# Pairing a minibinder with an exposed strand of a ribonuclease P protein

An exposed β-strand offers backbone groups that a partner can pair with only by displacing water. On this target, the ribonuclease P protein component from unclassified Gammaproteobacteria, the strand lies among aromatic side chains, small hydroxyl groups and positive charges. The chemical problem is to cover the greasy parts of that surface while keeping the polar parts satisfied.

Target sequence: MGKELTLSKNLRRKKLTKEMFGWSVFSVTSEVSVFFNTNNDNKNSILVSIPKKAVKEAHKRNLLRRKTKEVFRLNAKREKTIDYLVRFNKFAEGFEGSLEDFFKNV

Starting binder, 70 residues: QERIYIHEIGEDMQKVYQAGGSEIGAVIWLIKAFESFLDDAKEKGDKEFIELFEKKIKNYKKELIKLLAQ

In silico complex, binder last:
Amino acid sequence: MGKELTLSKNLRRKKLTKEMFGWSVFSVTSEVSVFFNTNNDNKNSILVSIPKKAVKEAHKRNLLRRKTKEVFRLNAKREKTIDYLVRFNKFAEGFEGSLEDFFKNV
Amino acid sequence: QERIYIHEIGEDMQKVYQAGGSEIGAVIWLIKAFESFLDDAKEKGDKEFIELFEKKIKNYKKELIKLLAQ
Repeated sequence: MGKELTLSKNLRRKKLTKEMFGWSVFSVTSEVSVFFNTNNDNKNSILVSIPKKAVKEAHKRNLLRRKTKEVFRLNAKREKTIDYLVRFNKFAEGFEGSLEDFFKNV
Repeated sequence: QERIYIHEIGEDMQKVYQAGGSEIGAVIWLIKAFESFLDDAKEKGDKEFIELFEKKIKNYKKELIKLLAQ
């Protein structure tokens, strides 16, 4: 509930839009892509999308969401005003380091 | 890890970033990613996303051909 009030306008509905897939894209690994765009809401915001077809087990999807949000929380620079869509196409391990570097350098 | 390659791909002029590796590798990974997104959209019957992802795949495959011809 409180976390939802911190999401940017583009991400508040927690629904994918066609526009998001036209944003700048960073290829983290073969399994993980980050679409991102500067927003006008003076904050960083993240949406993690993991289709059931990509990762069938709910606990694995929840693990990926937790890992991804933790990397974002620890590494996204506070002065940035960026929307991030992190999309998985299958279960991935070992992506955290590359994702950390991305957040630190974007 | 520190090198980020920037590409503007196809008619959409989408900027593509990758830390290290090759432009060819980045485009291959994106084609695979969009093919997976397309499969998901087809399962859901989402015509707007199907059309979008098919166009993205087509444009990235054209870019791959150009890169391989260099």

The binder's strand 2 pairs with target V25 and S27. Its helix 1 crosses the target's sheet near F35 and R87, and helix 2 lies against the target's helical K18 and F21.

All structures here are computed, and every verdict on binding comes from a prediction rather than a measurement. Each round mutates the best design so far, called the reference. Mutations are always in the binder, and target residues are identified as such.

## The face over the target's sheet

Q: What do A19Y in strand 2 and F37I in helix 1 do together?

A: Computed binding goes down sharply. Y19 keeps the contact with target F26 and reaches target F102 and N105, but I37 loses the phenyl ring's contact with target F35. Binder D40 also loses its salt bridge to target R87. A weakened aromatic cluster may outweigh the gains at the edge, though neither mutation is isolated.

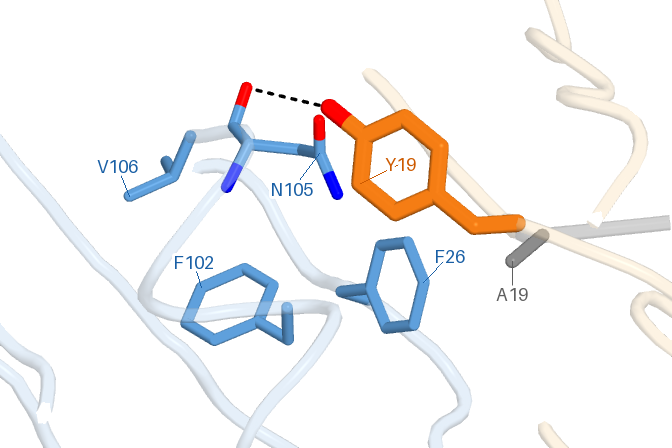
A19Y near target F26, F102 and N105, with the old side chain gray, the new one orange and target residues blue. Dashes in these pictures mark polar contacts in a single prediction; the text follows the consensus of the predictions, so the two can differ.

Q: How does F37M fare alongside E43K, also in helix 1?

A: The pair is predicted to be severely damaging, and no reliable pose emerges. In the reference, F37 rests on target F21, F35 and R87, while E43 grazes target K53. Removing the ring and putting like charges together could both contribute.

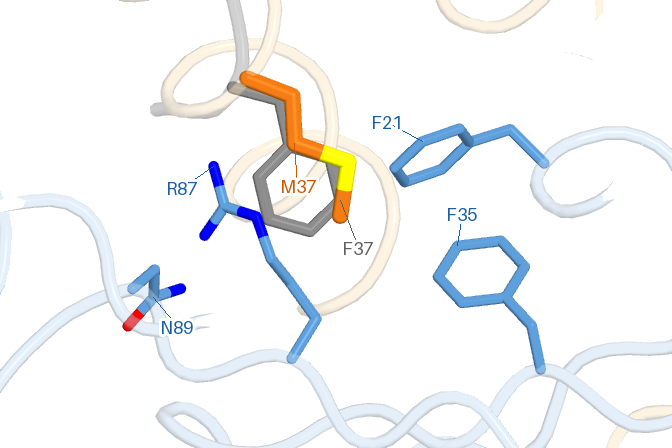
F37M beside target F21, F35, R87 and N89.

Q: What follows from A33L, on the same helix?

A: It is predicted to improve binding and joins the reference. Alanine only brushes target S33 and N89, whereas leucine packs against target S33 and F35. The larger hydrocarbon probably fills spare room beside the aromatic ring. Binder W29 also gains contact with target V25 and S33, although some strand 2 packing is lost.

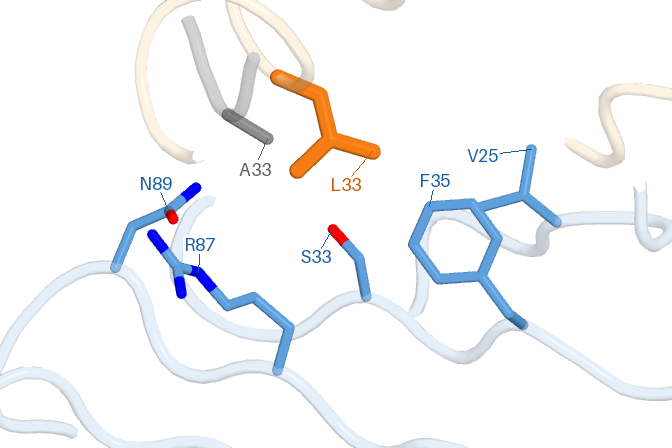
A33L among target V25, S33, F35 and R87.

## Helix 2 beside target K18 and F21

Q: Does K56R change anything?

A: It is predicted to be tolerated, with no clear gain, so the reference stays. Both side chains hydrogen-bond to the backbone of target F21, though arginine gives up lysine's packing on that residue. One long, positive donor seems able to replace the other.

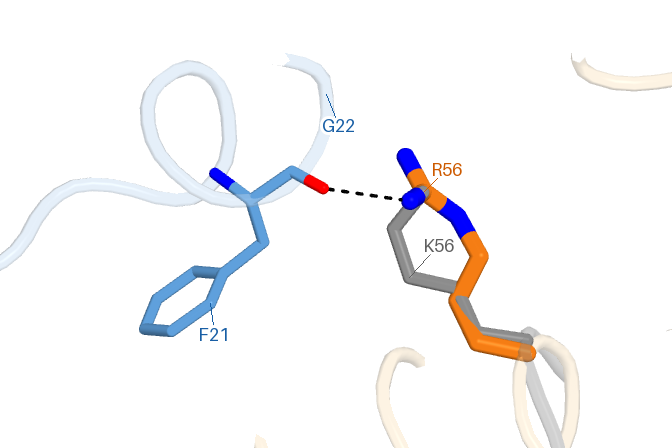
K56R next to target F21 and G22.

Q: What about the charge reversal E48R?

A: Computed binding falls steeply, and the complex cannot be placed with confidence. E48 makes only glancing contact with target K18, but charge acts at a distance. Repulsion between arginine and that lysine is a plausible cause.

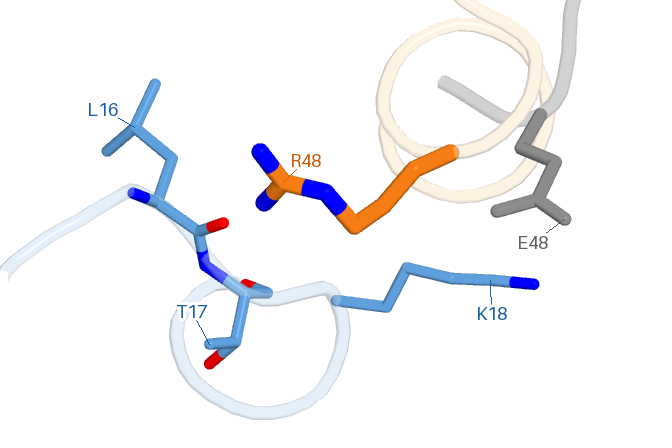
E48R near target L16, T17 and K18, with the variant laid onto the earlier design's pose.

## The binder's strands and the neighboring helices

Q: What happens with H7F in strand 1 plus W29Y in helix 1?

A: The combination is predicted to be advantageous, and both mutations are carried forward. Y29 keeps tryptophan's packing on target V25 and S27, and its hydroxyl now hydrogen-bonds to target S33. That suits a partly polar patch. Position 7 has no steady target contact in either form, but it could matter through the fold, so the credit stays with the pair.

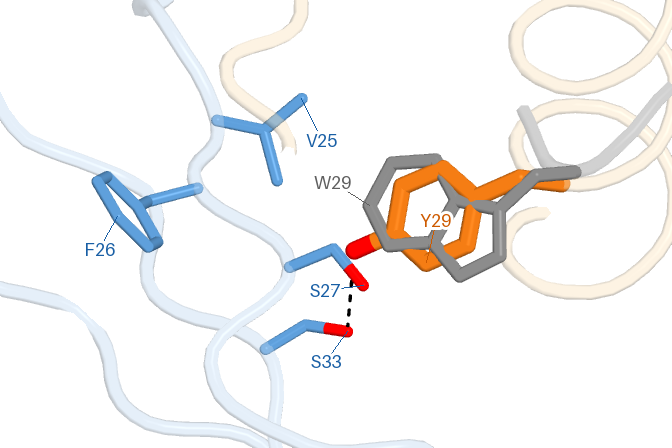
W29Y against target V25, F26, S27 and S33.

Q: How do two leucines, K15L in strand 2 and S36L in helix 1, compare with the reference?

A: They are predicted to impair binding greatly. L15 preserves the backbone pairing with target V25 and the packing on target S24. L36, however, trades serine's hydrogen bonds to target R87 and N89 for packing on target P51 and N89. Those lost bonds are the likelier cause, though the mutations are not separated.

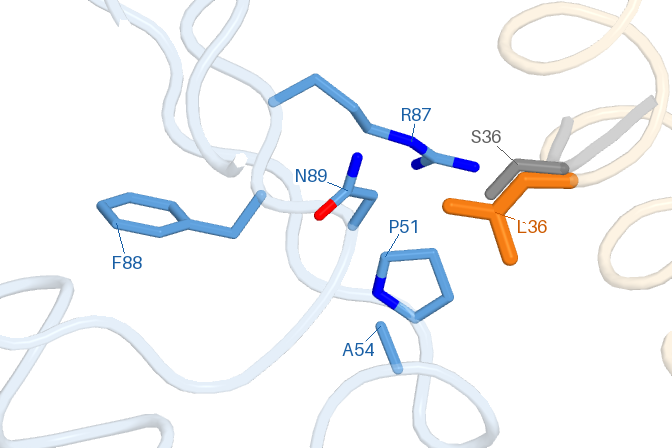
S36L near target P51, R87 and N89.

Q: What does K56Y do in helix 2?

A: Computed binding goes down. Tyrosine keeps both the packing and the hydrogen bond to target F21, and adds a bond to the backbone of target G22, so its own contacts do not explain the drop. Since arginine is tolerated here, positive charge or flexibility may matter.

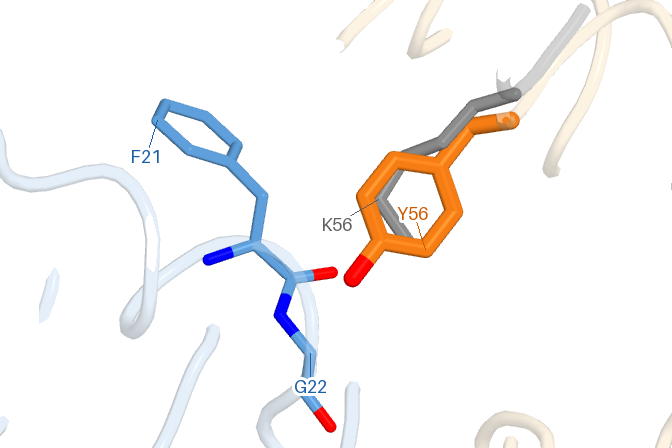
K56Y beside target F21 and G22.

Q: And Q18V, in strand 2?

A: Computed binding goes up, and the variant becomes the reference. Glutamine packs on target S27, which valine hardly reaches. Binder Y29 also loses contact with target V25, and binder S36 its bond to target N89. The contacts offer no explanation, but β-branched valine favors strands and may steady this one.

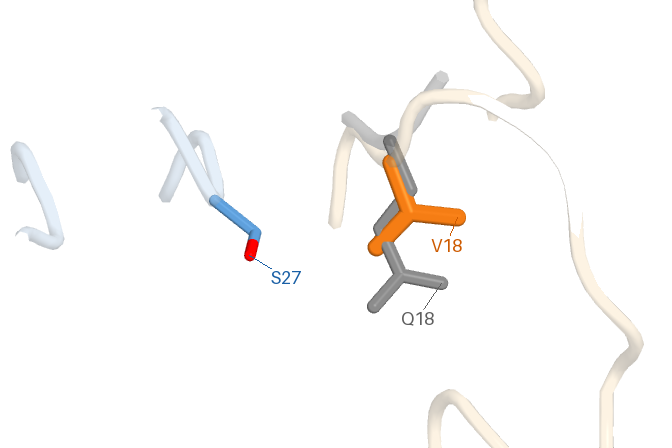
Q18V next to target S27.

Q: How does Q14I fare on the same strand?

A: This mutation is predicted to be damaging. Glutamine hydrogen-bonds to the backbone of target W23, while isoleucine packs on target V25 instead. Binder I4 and Y17 lose contact with target F26 and S24, respectively. The polar anchor seems worth more here than extra hydrophobic surface.

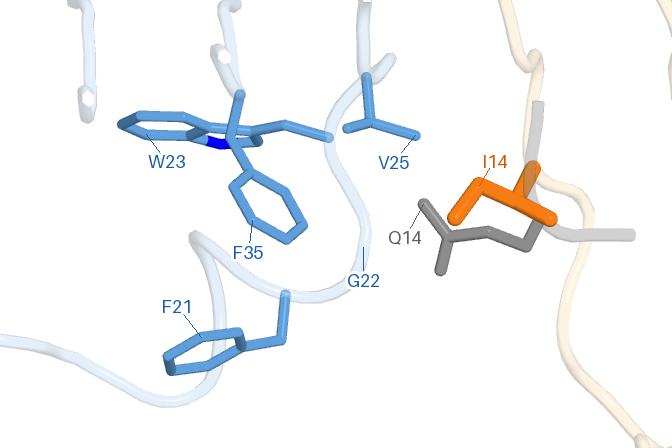
Q14I near target G22, W23 and V25.

## Side chains across the helices and strands

Q: Does shortening the acid in helix 2, E48D, matter?

A: Predicted binding is essentially unchanged, and E48 stays. Aspartate sits against target K18, which glutamate only skims. Together with E48R, this suggests that charge matters more than length at this position.

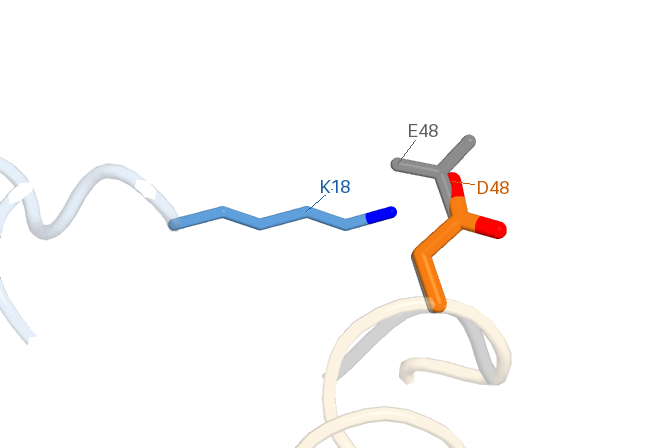
E48D beside target K18.

Q: What is the effect of L33E in helix 1?

A: It is predicted to impair binding. Glutamate hydrogen-bonds to target S33 but gives up leucine's packing on target S33 and F35. That bond probably cannot repay the lost packing and the cost of partly burying a charge.

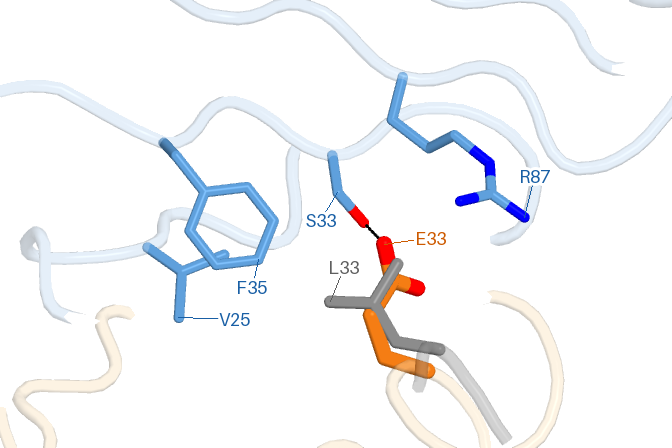
L33E among target V25, S33, F35 and R87.

Q: What comes of I9V in strand 1 with K55S in helix 2?

A: The pair is predicted to be tolerated, leaving the reference as it is. Neither position touches the target steadily before or after, which fits the neutral result.

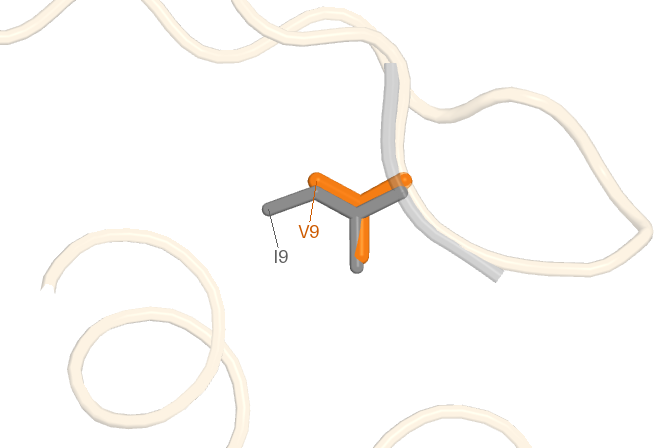
I9V, with no target residue close enough to be drawn.

Q: How does F53W, in helix 2, turn out?

A: A large loss of binding is predicted, with no dependable pose. Binder F53 packs on target F21, as do binder F34, F37, F49 and L52. The bigger indole may not fit in this crowded cluster.

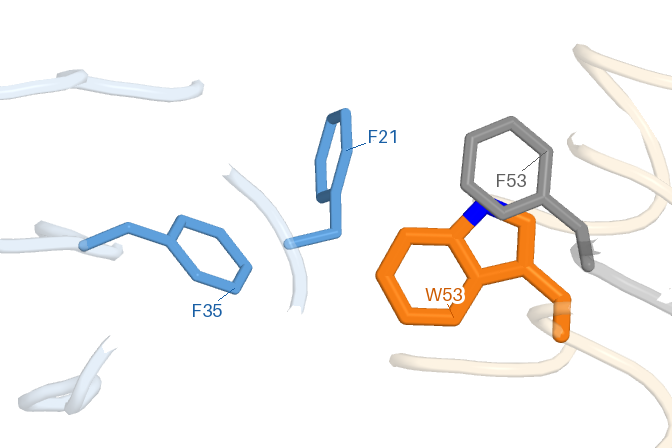
F53W near target F21 and F35.

Q: What does V16T do in strand 2?

A: Computed binding holds about level, and V16 stays. Threonine has nearly valine's shape and still packs on target V25, though binder Y17 loses contact with target S24. The shared β-branched shape may be enough.

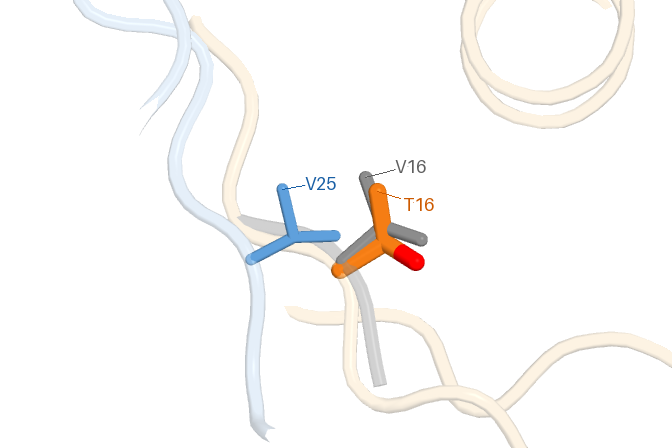
V16T against target V25.

Q: What does F37M do on its own?

A: Computed binding goes down. Methionine reaches the same target F21, F35 and R87, but binder S36 loses its backbone hydrogen bond to target R87. A flat, rigid ring probably fits between these aromatic and guanidinium groups better than a flexible chain does.

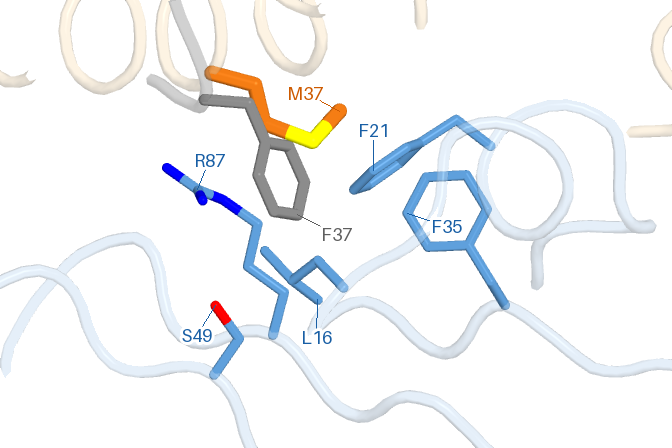
F37M among target F21, F35 and R87.

Q: What is the result of Y17R in strand 2?

A: It is predicted to be damaging. Arginine keeps the backbone pairing with target V25 and S27 and still touches target F26 and F36, but loses target S24. Those phenylalanines probably suit an aromatic neighbor better than a charged one.

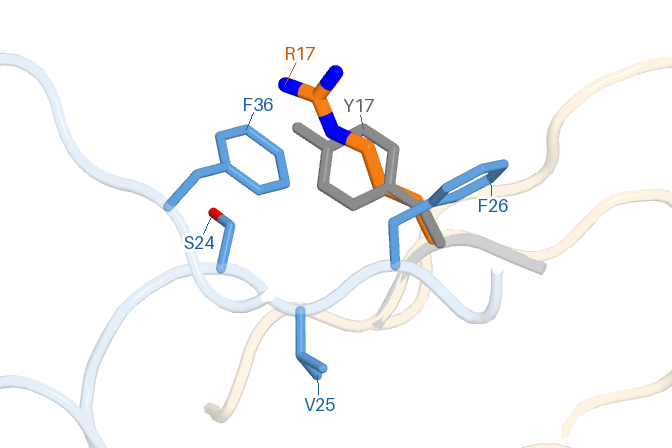
Y17R near target S24, V25, F26 and F36.

Q: How do I4L in strand 1 and L33M in helix 1 fare together?

A: Predicted binding drops a long way. Position 4 still packs on target F26, and M33 keeps target F35 while exchanging target S33 for V25. Binder Y29 gains bonds to the backbone of target T29 and V32, and binder S36 loses its backbone bond to target R87. Helix 1 may be reseated, but neither mutation can be singled out.

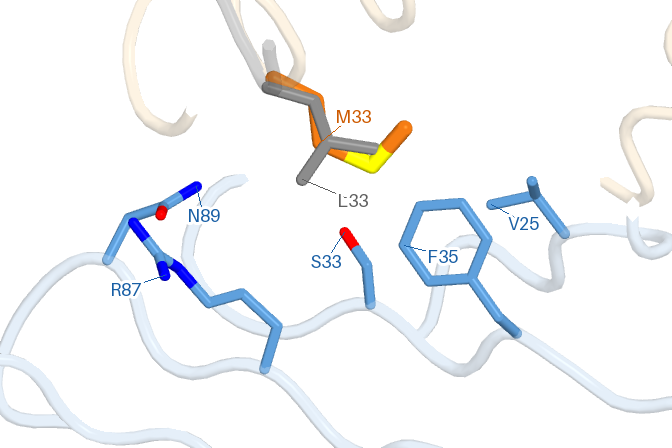
L33M among target V25, S33, F35 and R87.

Q: What about K15H in strand 2 combined with F37W?

A: Together they are predicted to be strongly damaging. H15 retains the backbone pairing with target V25 but loses target S24. W37 touches the same target residues as phenylalanine, yet binder Y29 loses its packing on target S27 and its bond to target S33. The bulkier ring may displace helix 1, although histidine could share the blame.

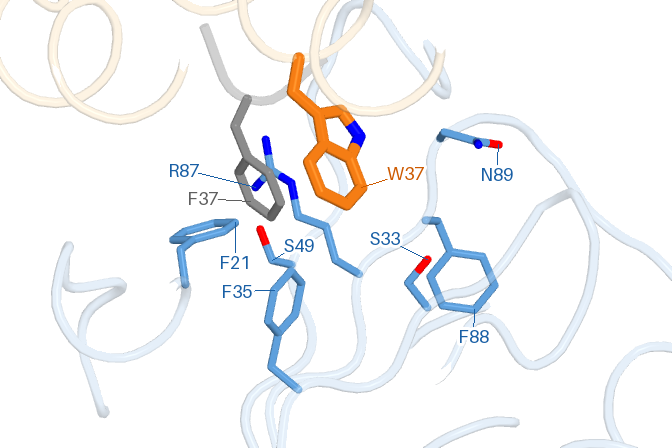
F37W among target F21, F35 and R87.

## The whole interface

The best design overall is the reference established by Q18V. It carries H7F, Q18V, W29Y and A33L, has a confidently modelled interface, and is predicted to bind far better than the start.

Final binder: QERIYIFEIGEDMQKVYVAGGSEIGAVIYLIKLFESFLDDAKEKGDKEFIELFEKKIKNYKKELIKLLAQ

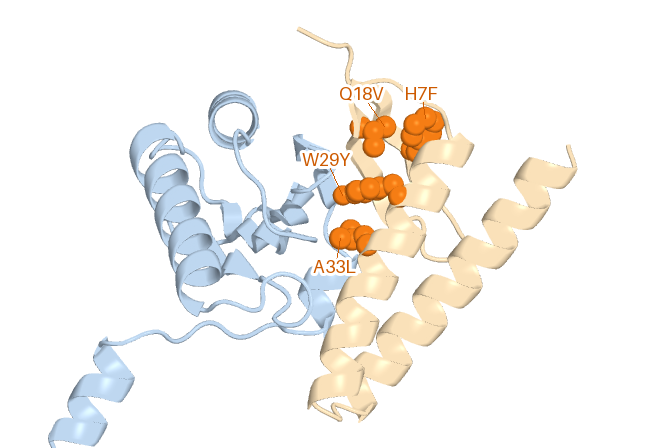
The final complex, with the target pale blue, the binder pale orange and the side chains that differ from the start as orange spheres.

The predictions favor a binder strand that pairs with target V25 and S27 through positions 15 and 17. Along it, they prefer a hydrogen-bonding glutamine at 14, valine or threonine at 16, tyrosine at 17 and valine at 18.

Around target F21 and F35, they favor a close-fitting hydrophobic cluster of binder L33, F34, F37, F49, L52 and F53. Leucine at 33 and phenylalanine at 37 and 53 do best among the residues tried, while the rest of the cluster is never varied.

At the polar rim, the favored design places binder Y29 by target S33, binder S36 and D40 by target R87, an acid at 48 near target K18, and lysine or arginine at 56 by the backbone of target F21. The predictions argue against a positive charge facing target K18, charged residues at 17 or 33, tryptophan in the aromatic cluster, and trading hydrogen-bond anchors for hydrocarbon, though some of that evidence comes from paired mutations.